# Reshaping a nanobody against a UPF0102 protein

Our target was the UPF0102 protein A2Z12_06245, from unclassified Actinomycetota: MQASRRHLGAVGESVALGFLSRRGARLVARNLACPCGEIDLLVSVDGLLVAVEVKTRVGGDPADQFTVAKQRAMREAAASLHPRPDRVDLVTVRFDRSGATMRWIRSVL

Our starting binder was this nanobody: QVQLQESGGGLVQPGGSLTLSCAASGYTFSDYSMGWFRQAPGKENEGVAAITRSGVITTYADSVKGRFTISRDNAKDTVYLRMNSLKPEDTAIYYCASKRRDFTLRREMDYWGQGTQVTVSS

Computed backbone of the complex, before any changes:
Amino acid sequence: MQASRRHLGAVGESVALGFLSRRGARLVARNLACPCGEIDLLVSVDGLLVAVEVKTRVGGDPADQFTVAKQRAMREAAASLHPRPDRVDLVTVRFDRSGATMRWIRSVL
Amino acid sequence: QVQLQESGGGLVQPGGSLTLSCAASGYTFSDYSMGWFRQAPGKENEGVAAITRSGVITTYADSVKGRFTISRDNAKDTVYLRMNSLKPEDTAIYYCASKRRDFTLRREMDYWGQGTQVTVSS
């Protein structure tokens, strides 16, 4: 079960990166572990450096997983980078029988 | 065989400067993020600075921000830590470490160097 969740998360991040890339994003770094947290994706898009949290779920709304505690950890992690990201976004990946549905929610922090 | 070899440590007075170097061999250096870690006597190993594979993004521990600078030269397979305004509490064995793809300041690194001693004392 835990292995399936890690595999799902990794697949979701790759899908999210593809989605963002088609919208003009260029990958800068992936899975950055910082002293106070982790950043799933760091991309350059529209002249901005953007930290992206990816939440993946089968069936349910992935946005429910972006808790207040996770938001605080993400804010602190982003602030630790040089250069500092211009904003933090959320990408949700919902898998169902027909494939993946992605939503890009800008400036969630 | 993968080897990470630190150099440049030594004895320095408070307020002084040192630059540590870490030469890498045995793997494709540009595929790895790099970090500097330190361990003082009786304390846990702590992350000091990290740099992404391309060198675009760096991260620093709060205790060293503004004083230390991490950099890398992928043509020379070398990562550096320039340490300015050194304090006695910076005294430690400093280790370079590498992680494939993305970097981390946690002790989950793929490879570790042997360490170099830095002593800040008057």

The site on the target combined a hydrophobic patch around Val28, Leu42 and Pro83 with accessible backbone at Ala33 and His82. The nanobody's CDR2 loop met the patch and His82, while CDR3 lay along the target from Asn31 to Pro35.

Nobody measured binding here; every structure and effect came from a model that predicts structures. Each trial changed the template, meaning the best binder so far, and the contact partners I name all belong to the target. Numbering runs sequentially along each chain, without an antibody scheme.

## The two contact loops

Trial 1 changed isoleucine 57 to tyrosine, threonine 59 to serine, phenylalanine 103 to leucine and threonine 104 to alanine. Ile57 had rested on the patch and Phe103 on Leu32, while both threonines only grazed the target. According to the prediction, these changes made the binder worse at holding the target. No reliable pose emerged, but disturbed hydrophobic packing was a plausible cause.

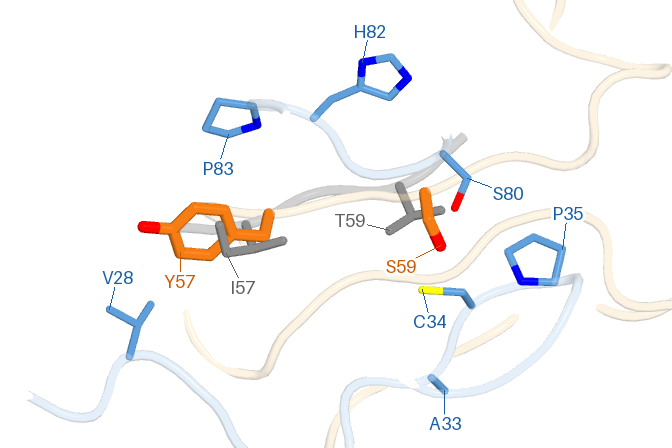
Isoleucine 57 to tyrosine and threonine 59 to serine, with old side chains gray, new ones orange, and target residues, including Val28 and Pro83, blue. Only one of the repeated predictions is pictured each time, with dashes for its possible hydrogen bonds; the description keeps to bonds found in a majority of the models.

Trial 2 changed threonine 52 to leucine, isoleucine 57 to arginine, phenylalanine 103 to tryptophan and leucine 105 to serine. Thr52 had brushed Ala29 and Leu32; the others had met the patch, Leu32 and Pro35, respectively. It would seem that this left predicted affinity lower. The pose was uncertain, though a charged arginine probably suited the patch poorly.

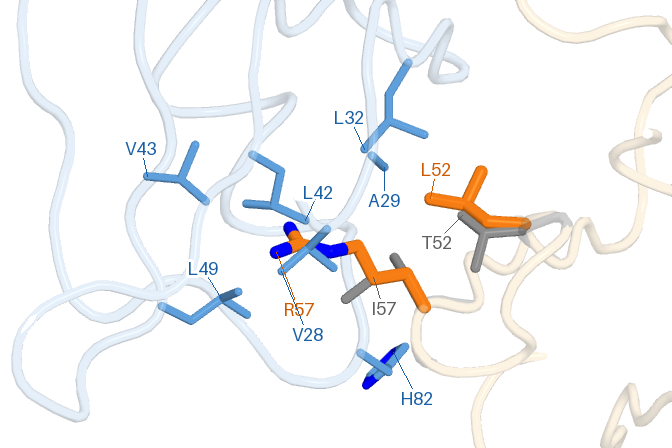
Isoleucine 57 to arginine and threonine 52 to leucine, overlaid on the earlier pose near target Val28, Leu32 and Leu42.

Trial 3 changed aspartate 102 to glycine and leucine 105 to lysine, where the binder had touched Asn31 and Pro35. As for this pair, the binder ended up binding worse in the model. It could not be placed confidently; perhaps lysine made a poor partner for the nonpolar proline ring.

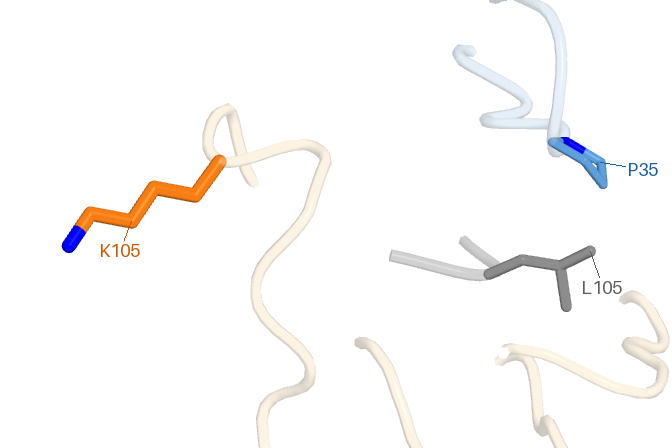
Leucine 105 to lysine, overlaid on the earlier pose beside target Pro35.

Trial 4 changed threonine 58 to asparagine, threonine 59 to isoleucine, aspartate 102 to asparagine and leucine 105 to phenylalanine. Thr58 had shared a backbone hydrogen bond with His82, Thr59 had made only light contact, and the others had met Asn31 and Pro35. The prediction made the binder no better or worse at holding on, so the template stayed. Asn58 kept the bond, Ile59 packed against Cys34, Pro35 and Leu81, and Phe105 and Arg106 bonded to the target's backbone. Losing the Asn31 contact may have offset those gains.

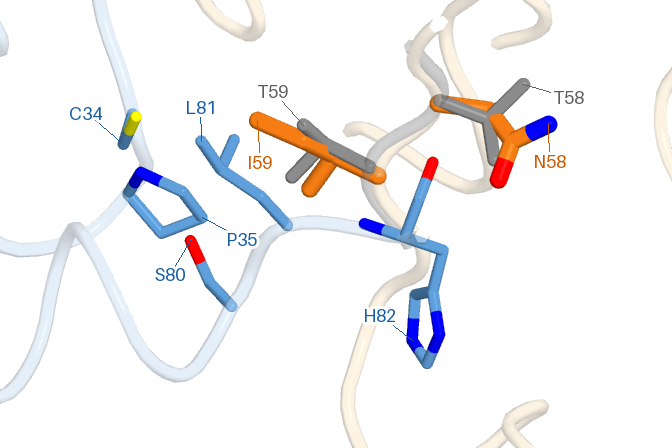
Threonine 59 to isoleucine and threonine 58 to asparagine, near target Cys34, Pro35 and His82.

Trial 5 changed threonine 52 to phenylalanine, and threonine 58, aspartate 102 and phenylalanine 103 each to tyrosine. The originals had touched Asn31, Leu32, Ala33 and His82 between them. Predicted affinity appeared lower. Without a dependable pose, crowding by the larger side chains was only a guess.

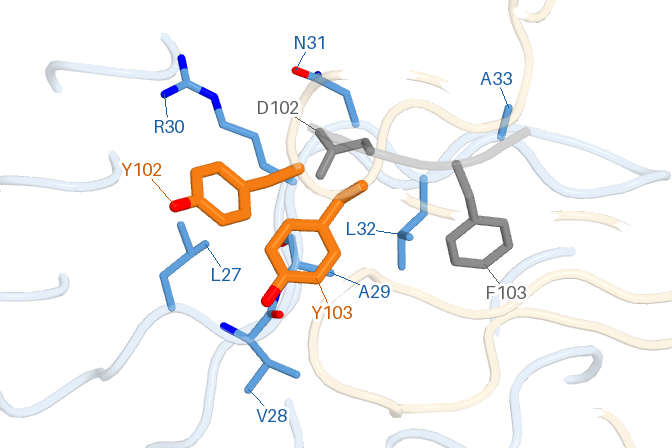
Phenylalanine 103 and aspartate 102 to tyrosine, overlaid on the earlier pose near target Asn31 and Leu32.

Trial 6 changed isoleucine 57 to leucine, on the patch, and threonine 104 to valine, which replaced a residue skimming Ala33. The binder ended up with weaker modelled binding. No trustworthy pose explained why such modest changes mattered.

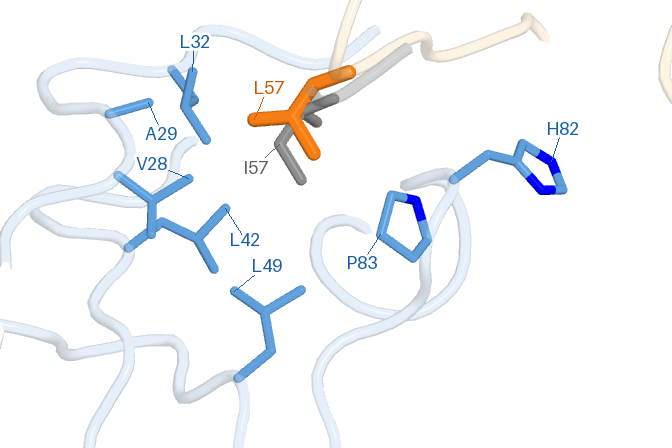
Isoleucine 57 to leucine, among target Val28, Leu42 and Pro83.

## The backbone pairing at His82 and its surroundings

Trial 7, still on the starting design, changed threonine 52 to isoleucine and threonine 58 to serine. These had brushed Ala29 and Leu32 and bonded to His82, respectively. According to the prediction, the binder held the target better, and it became the template. Ile52 also grazed Val28 and Ser58 kept the backbone bond, differences too small to explain the gain.

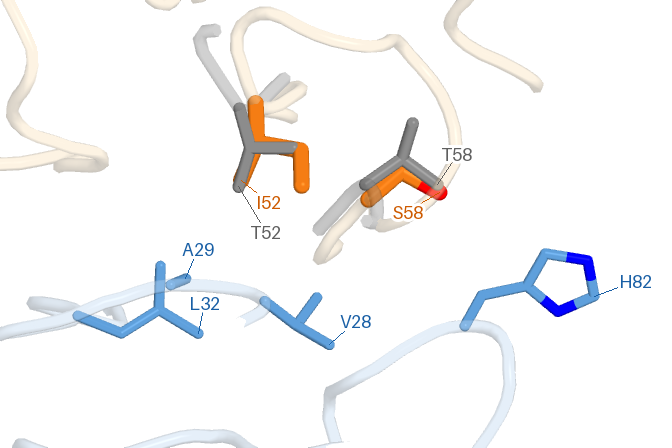
Threonine 58 to serine and threonine 52 to isoleucine, with target Val28, Leu32 and His82.

Trial 8 changed serine 58 to leucine and leucine 105 to isoleucine. Their backbones had paired with His82 and Ala33, and Leu105 had leaned on Pro35. This seemed to leave computed affinity lower. The pose was unresolved, and neither change could be singled out.

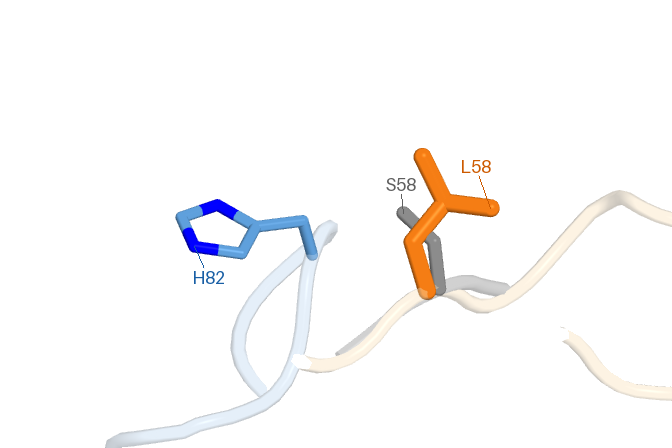
Serine 58 to leucine, beside target His82.

Trial 9 changed serine 58 to threonine, opposite His82, and arginine 106 to lysine. Arg106 had formed a salt bridge with Glu38. Here the binder ended up binding worse in the prediction. Thr58 kept its bond and Thr59 gained packing, but Lys106 found no lasting partner. Positive charge alone may not have replaced arginine's reach and forked hydrogen-bonding group.

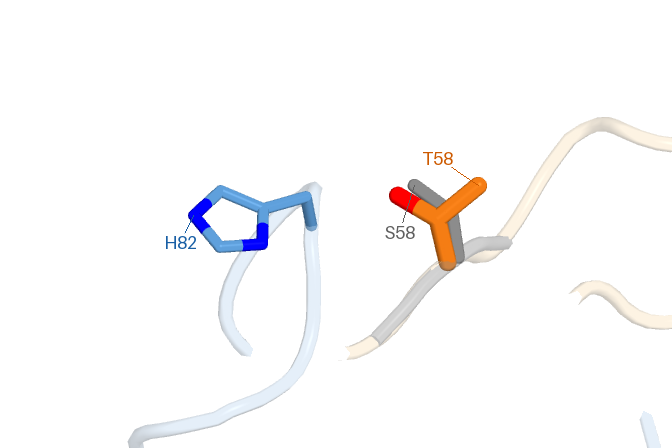
Serine 58 to threonine, beside target His82.

Trial 10 changed serine 58 and threonine 59 to tyrosine, and leucine 105 and arginine 106 to lysine. Their partners had included His82, Ser80, Pro35 and Glu38, respectively. The model made this binder far worse at holding the target. It gave no convincing pose, possibly because both loops were disrupted together.

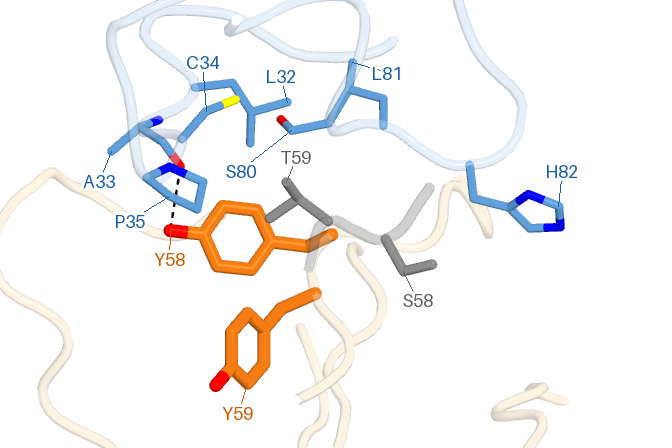
Serine 58 and threonine 59 to tyrosine, near target Pro35, Ser80 and His82.

Trial 11 changed isoleucine 57 to leucine and threonine 59 to alanine. Ile57 had covered Leu42, Leu49 and Pro83, and Thr59 had hydrogen-bonded to Ser80. Predicted affinity seemed to stay about where it was, and the template was retained. Leu57 settled against Leu32 and Leu42, while Ala59 lost the bonds, suggesting that they were dispensable or compensated for.

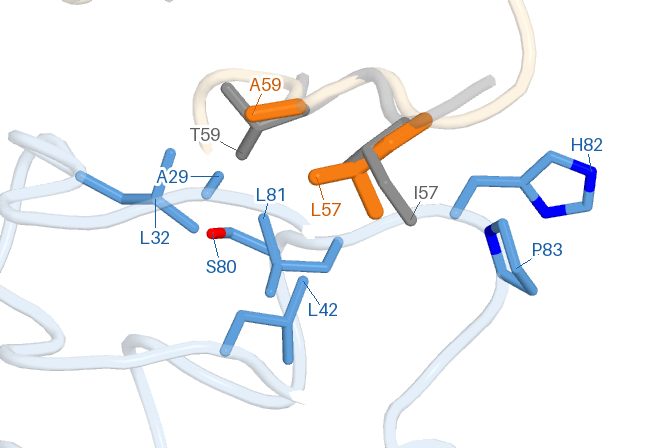
Isoleucine 57 to leucine and threonine 59 to alanine, near target Leu32, Leu42 and Ser80.

Trial 12 changed serine 58 to glycine, opposite His82, and leucine 105 to aspartate, opposite Ala33 and Pro35. As for these changes, modelled binding ended up worse. Gly58 kept its bond, but Asp105 made no stable contact and Thr59 lost its bond to the Ser80 backbone. A carboxylate probably could not replace leucine's nonpolar packing.

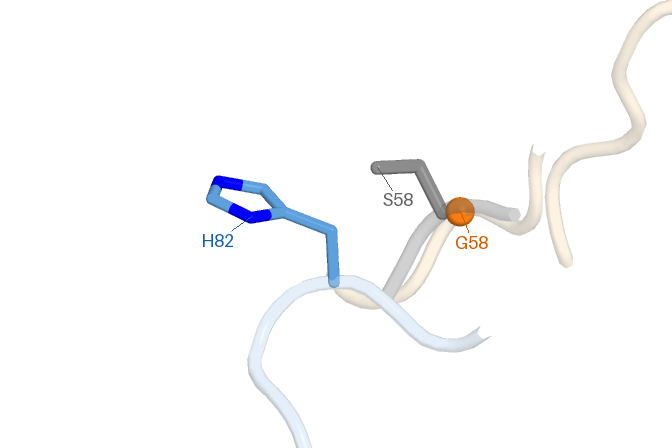
Serine 58 to glycine, beside target His82.

Trial 13 changed valine 56 to isoleucine and threonine 59 to valine. Val56 had skimmed His82 and Pro83, and Thr59 had bonded to Ser80. By the prediction, the binder held on about equally well, and neither change was kept. Ile56 remained peripheral, while Val59 nestled against Cys34, Pro35 and Leu81, perhaps trading hydrogen bonds for packing.

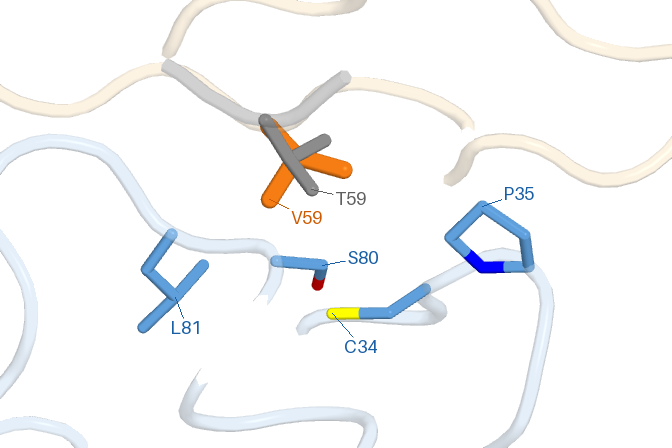
Threonine 59 to valine, among target Cys34, Pro35, Ser80 and Leu81.

Trial 14 changed isoleucine 52 to serine and threonine 59 to asparagine. Ile52 had grazed Val28, Ala29 and Leu32, while Thr59 had held Ser80. It would seem that computed affinity fell a long way. With no credible pose, the cause remained open.

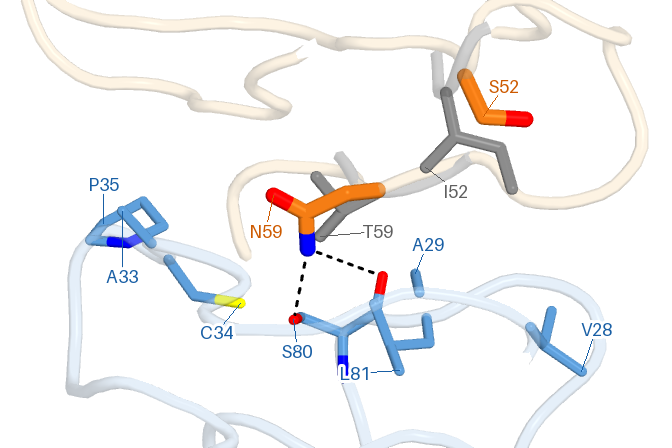
Threonine 59 to asparagine and isoleucine 52 to serine, near target Val28, Pro35 and Ser80.

## The Ala33 strand and the rim at Pro83

Trial 15 changed isoleucine 52 to asparagine, serine 58 to threonine, aspartate 102 to glutamine and leucine 105 to isoleucine. Ile52 had touched lightly and Asp102 had no consistent partner in this template; Ser58 had paired with His82, and Leu105 with Ala33 and Pro35. The binder ended up binding better in the model, and all four changes entered the template.

Gln102 now hydrogen-bonded to the Asn31 backbone, plausibly through its longer reach, and Ile105 added packing against Cys34. Thr59 also gained contact with Pro35, Phe103 with Leu81, and Arg106 with the Cys34 backbone. I would infer a closer CDR3 fit, without crediting any single change.

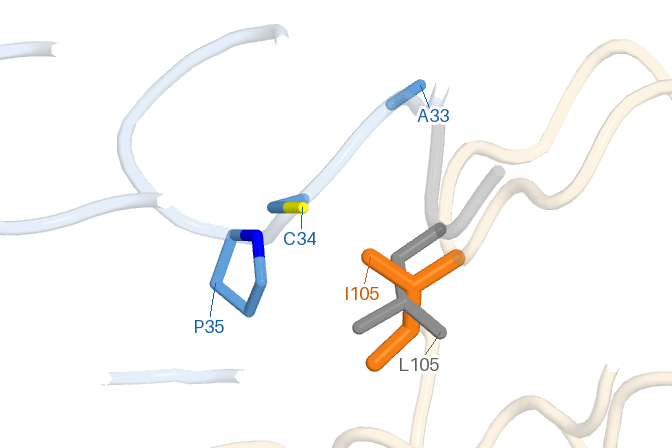
Leucine 105 to isoleucine, beside target Ala33, Cys34 and Pro35.

Trial 16 changed valine 56 to asparagine and lysine 99 to serine. Val56 had brushed His82 and Pro83, and Lys99 had no lasting target contact. According to the prediction, the binder became far worse at holding on. Asn56 still touched lightly, but Gln102 lost its bond to Asn31, hinting at an indirect effect on loop shape.

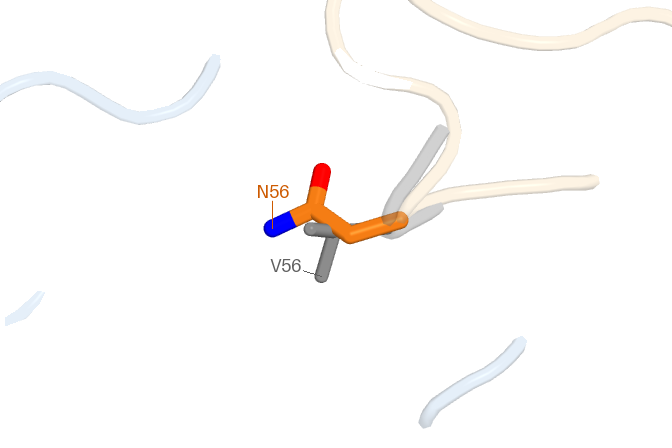
Valine 56 to asparagine, with no target residue close enough to be drawn.

Trial 17 changed valine 56 to aspartate, at the edge of Pro83, and isoleucine 105 to leucine, against Cys34 and Pro35. This appeared to leave predicted affinity far lower. The pose was unreliable; charge beside a nonpolar patch, altered CDR3 packing, or both could have been responsible.

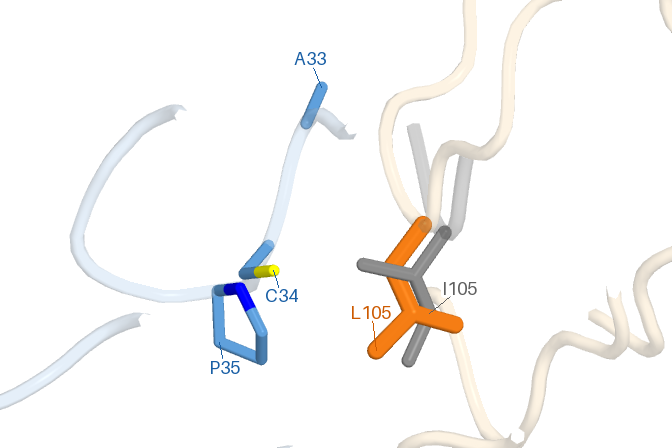
Isoleucine 105 to leucine, beside target Ala33, Cys34 and Pro35.

Trial 18 changed valine 56 to phenylalanine and threonine 58 to serine. Val56 had only just reached His82 and Pro83, and Thr58 had bonded to His82. As for this pair, predicted binding ended up better, and both were carried forward. Phe56 lay against Leu49 and Pro83, while Ser58 kept the bond. The ring plausibly covered nonpolar surface beyond valine's reach, although serine may have contributed.

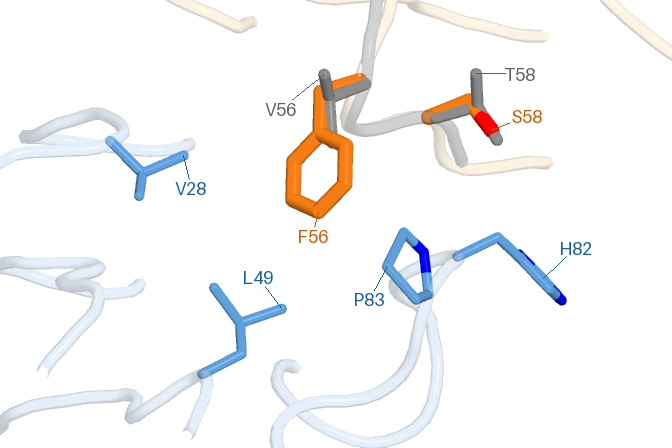
Valine 56 to phenylalanine and threonine 58 to serine, near target Leu49, His82 and Pro83.

Trial 19 changed phenylalanine 56 to leucine, serine 58 to threonine, threonine 59 to isoleucine and arginine 106 to methionine. Their partners had included Leu49, His82, Ser80 and Glu38, respectively. The prediction made the binder far worse at holding the target. No pose was secure, but losing both the aromatic ring and the salt-bridging charge was a likely reason.

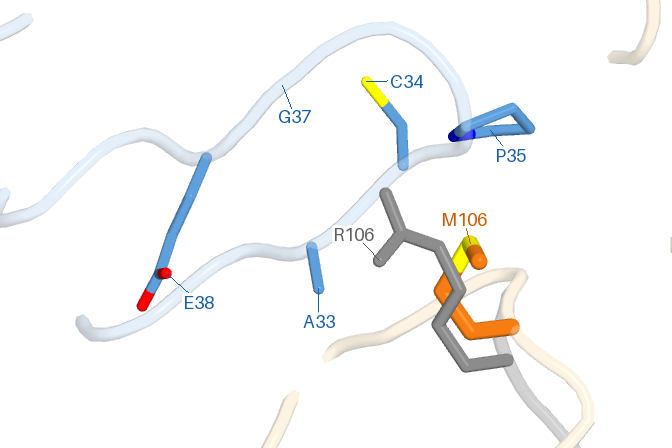
Arginine 106 to methionine, near target Ala33, Cys34 and Glu38.

## The whole interface

The best design came from trial 18: QVQLQESGGGLVQPGGSLTLSCAASGYTFSDYSMGWFRQAPGKENEGVAAINRSGFISTYADSVKGRFTISRDNAKDTVYLRMNSLKPEDTAIYYCASKRRQFTIRREMDYWGQGTQVTVSS

It differed from the start by Asn52, Phe56, Ser58, Gln102 and Ile105. It was predicted to bind far better, with moderate confidence in the modelled interface.

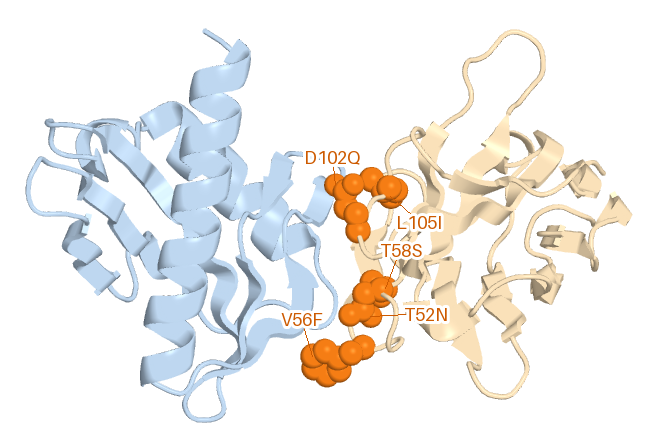
The final complex, with the target pale blue, the binder pale orange, and side chains that differ from the start as orange spheres.

So what did this target want? In CDR2, the predictions favored an aromatic residue at 56 against Leu49 and Pro83, and a branched hydrophobic one at 57 against Leu42. Position 58 paired with His82 through its backbone, and the improved designs carried serine or threonine there. Thr59 bonded to Ser80, though nonpolar replacements were tolerated in some combinations.

In CDR3, the predictions favored glutamine at 102 reaching Asn31, phenylalanine at 103 on Leu32 and Leu81, a hydrophobic residue at 105 on Pro35, and arginine at 106 facing Glu38. The backbones of 103 and 105 both held Ala33.

Because changes always came in groups, the warnings remain inferences. The predictions disfavored designs with polar or charged residues at 56 or 105, tyrosine or arginine at 57, bulky residues at 58, or replacements for Phe103 or Arg106.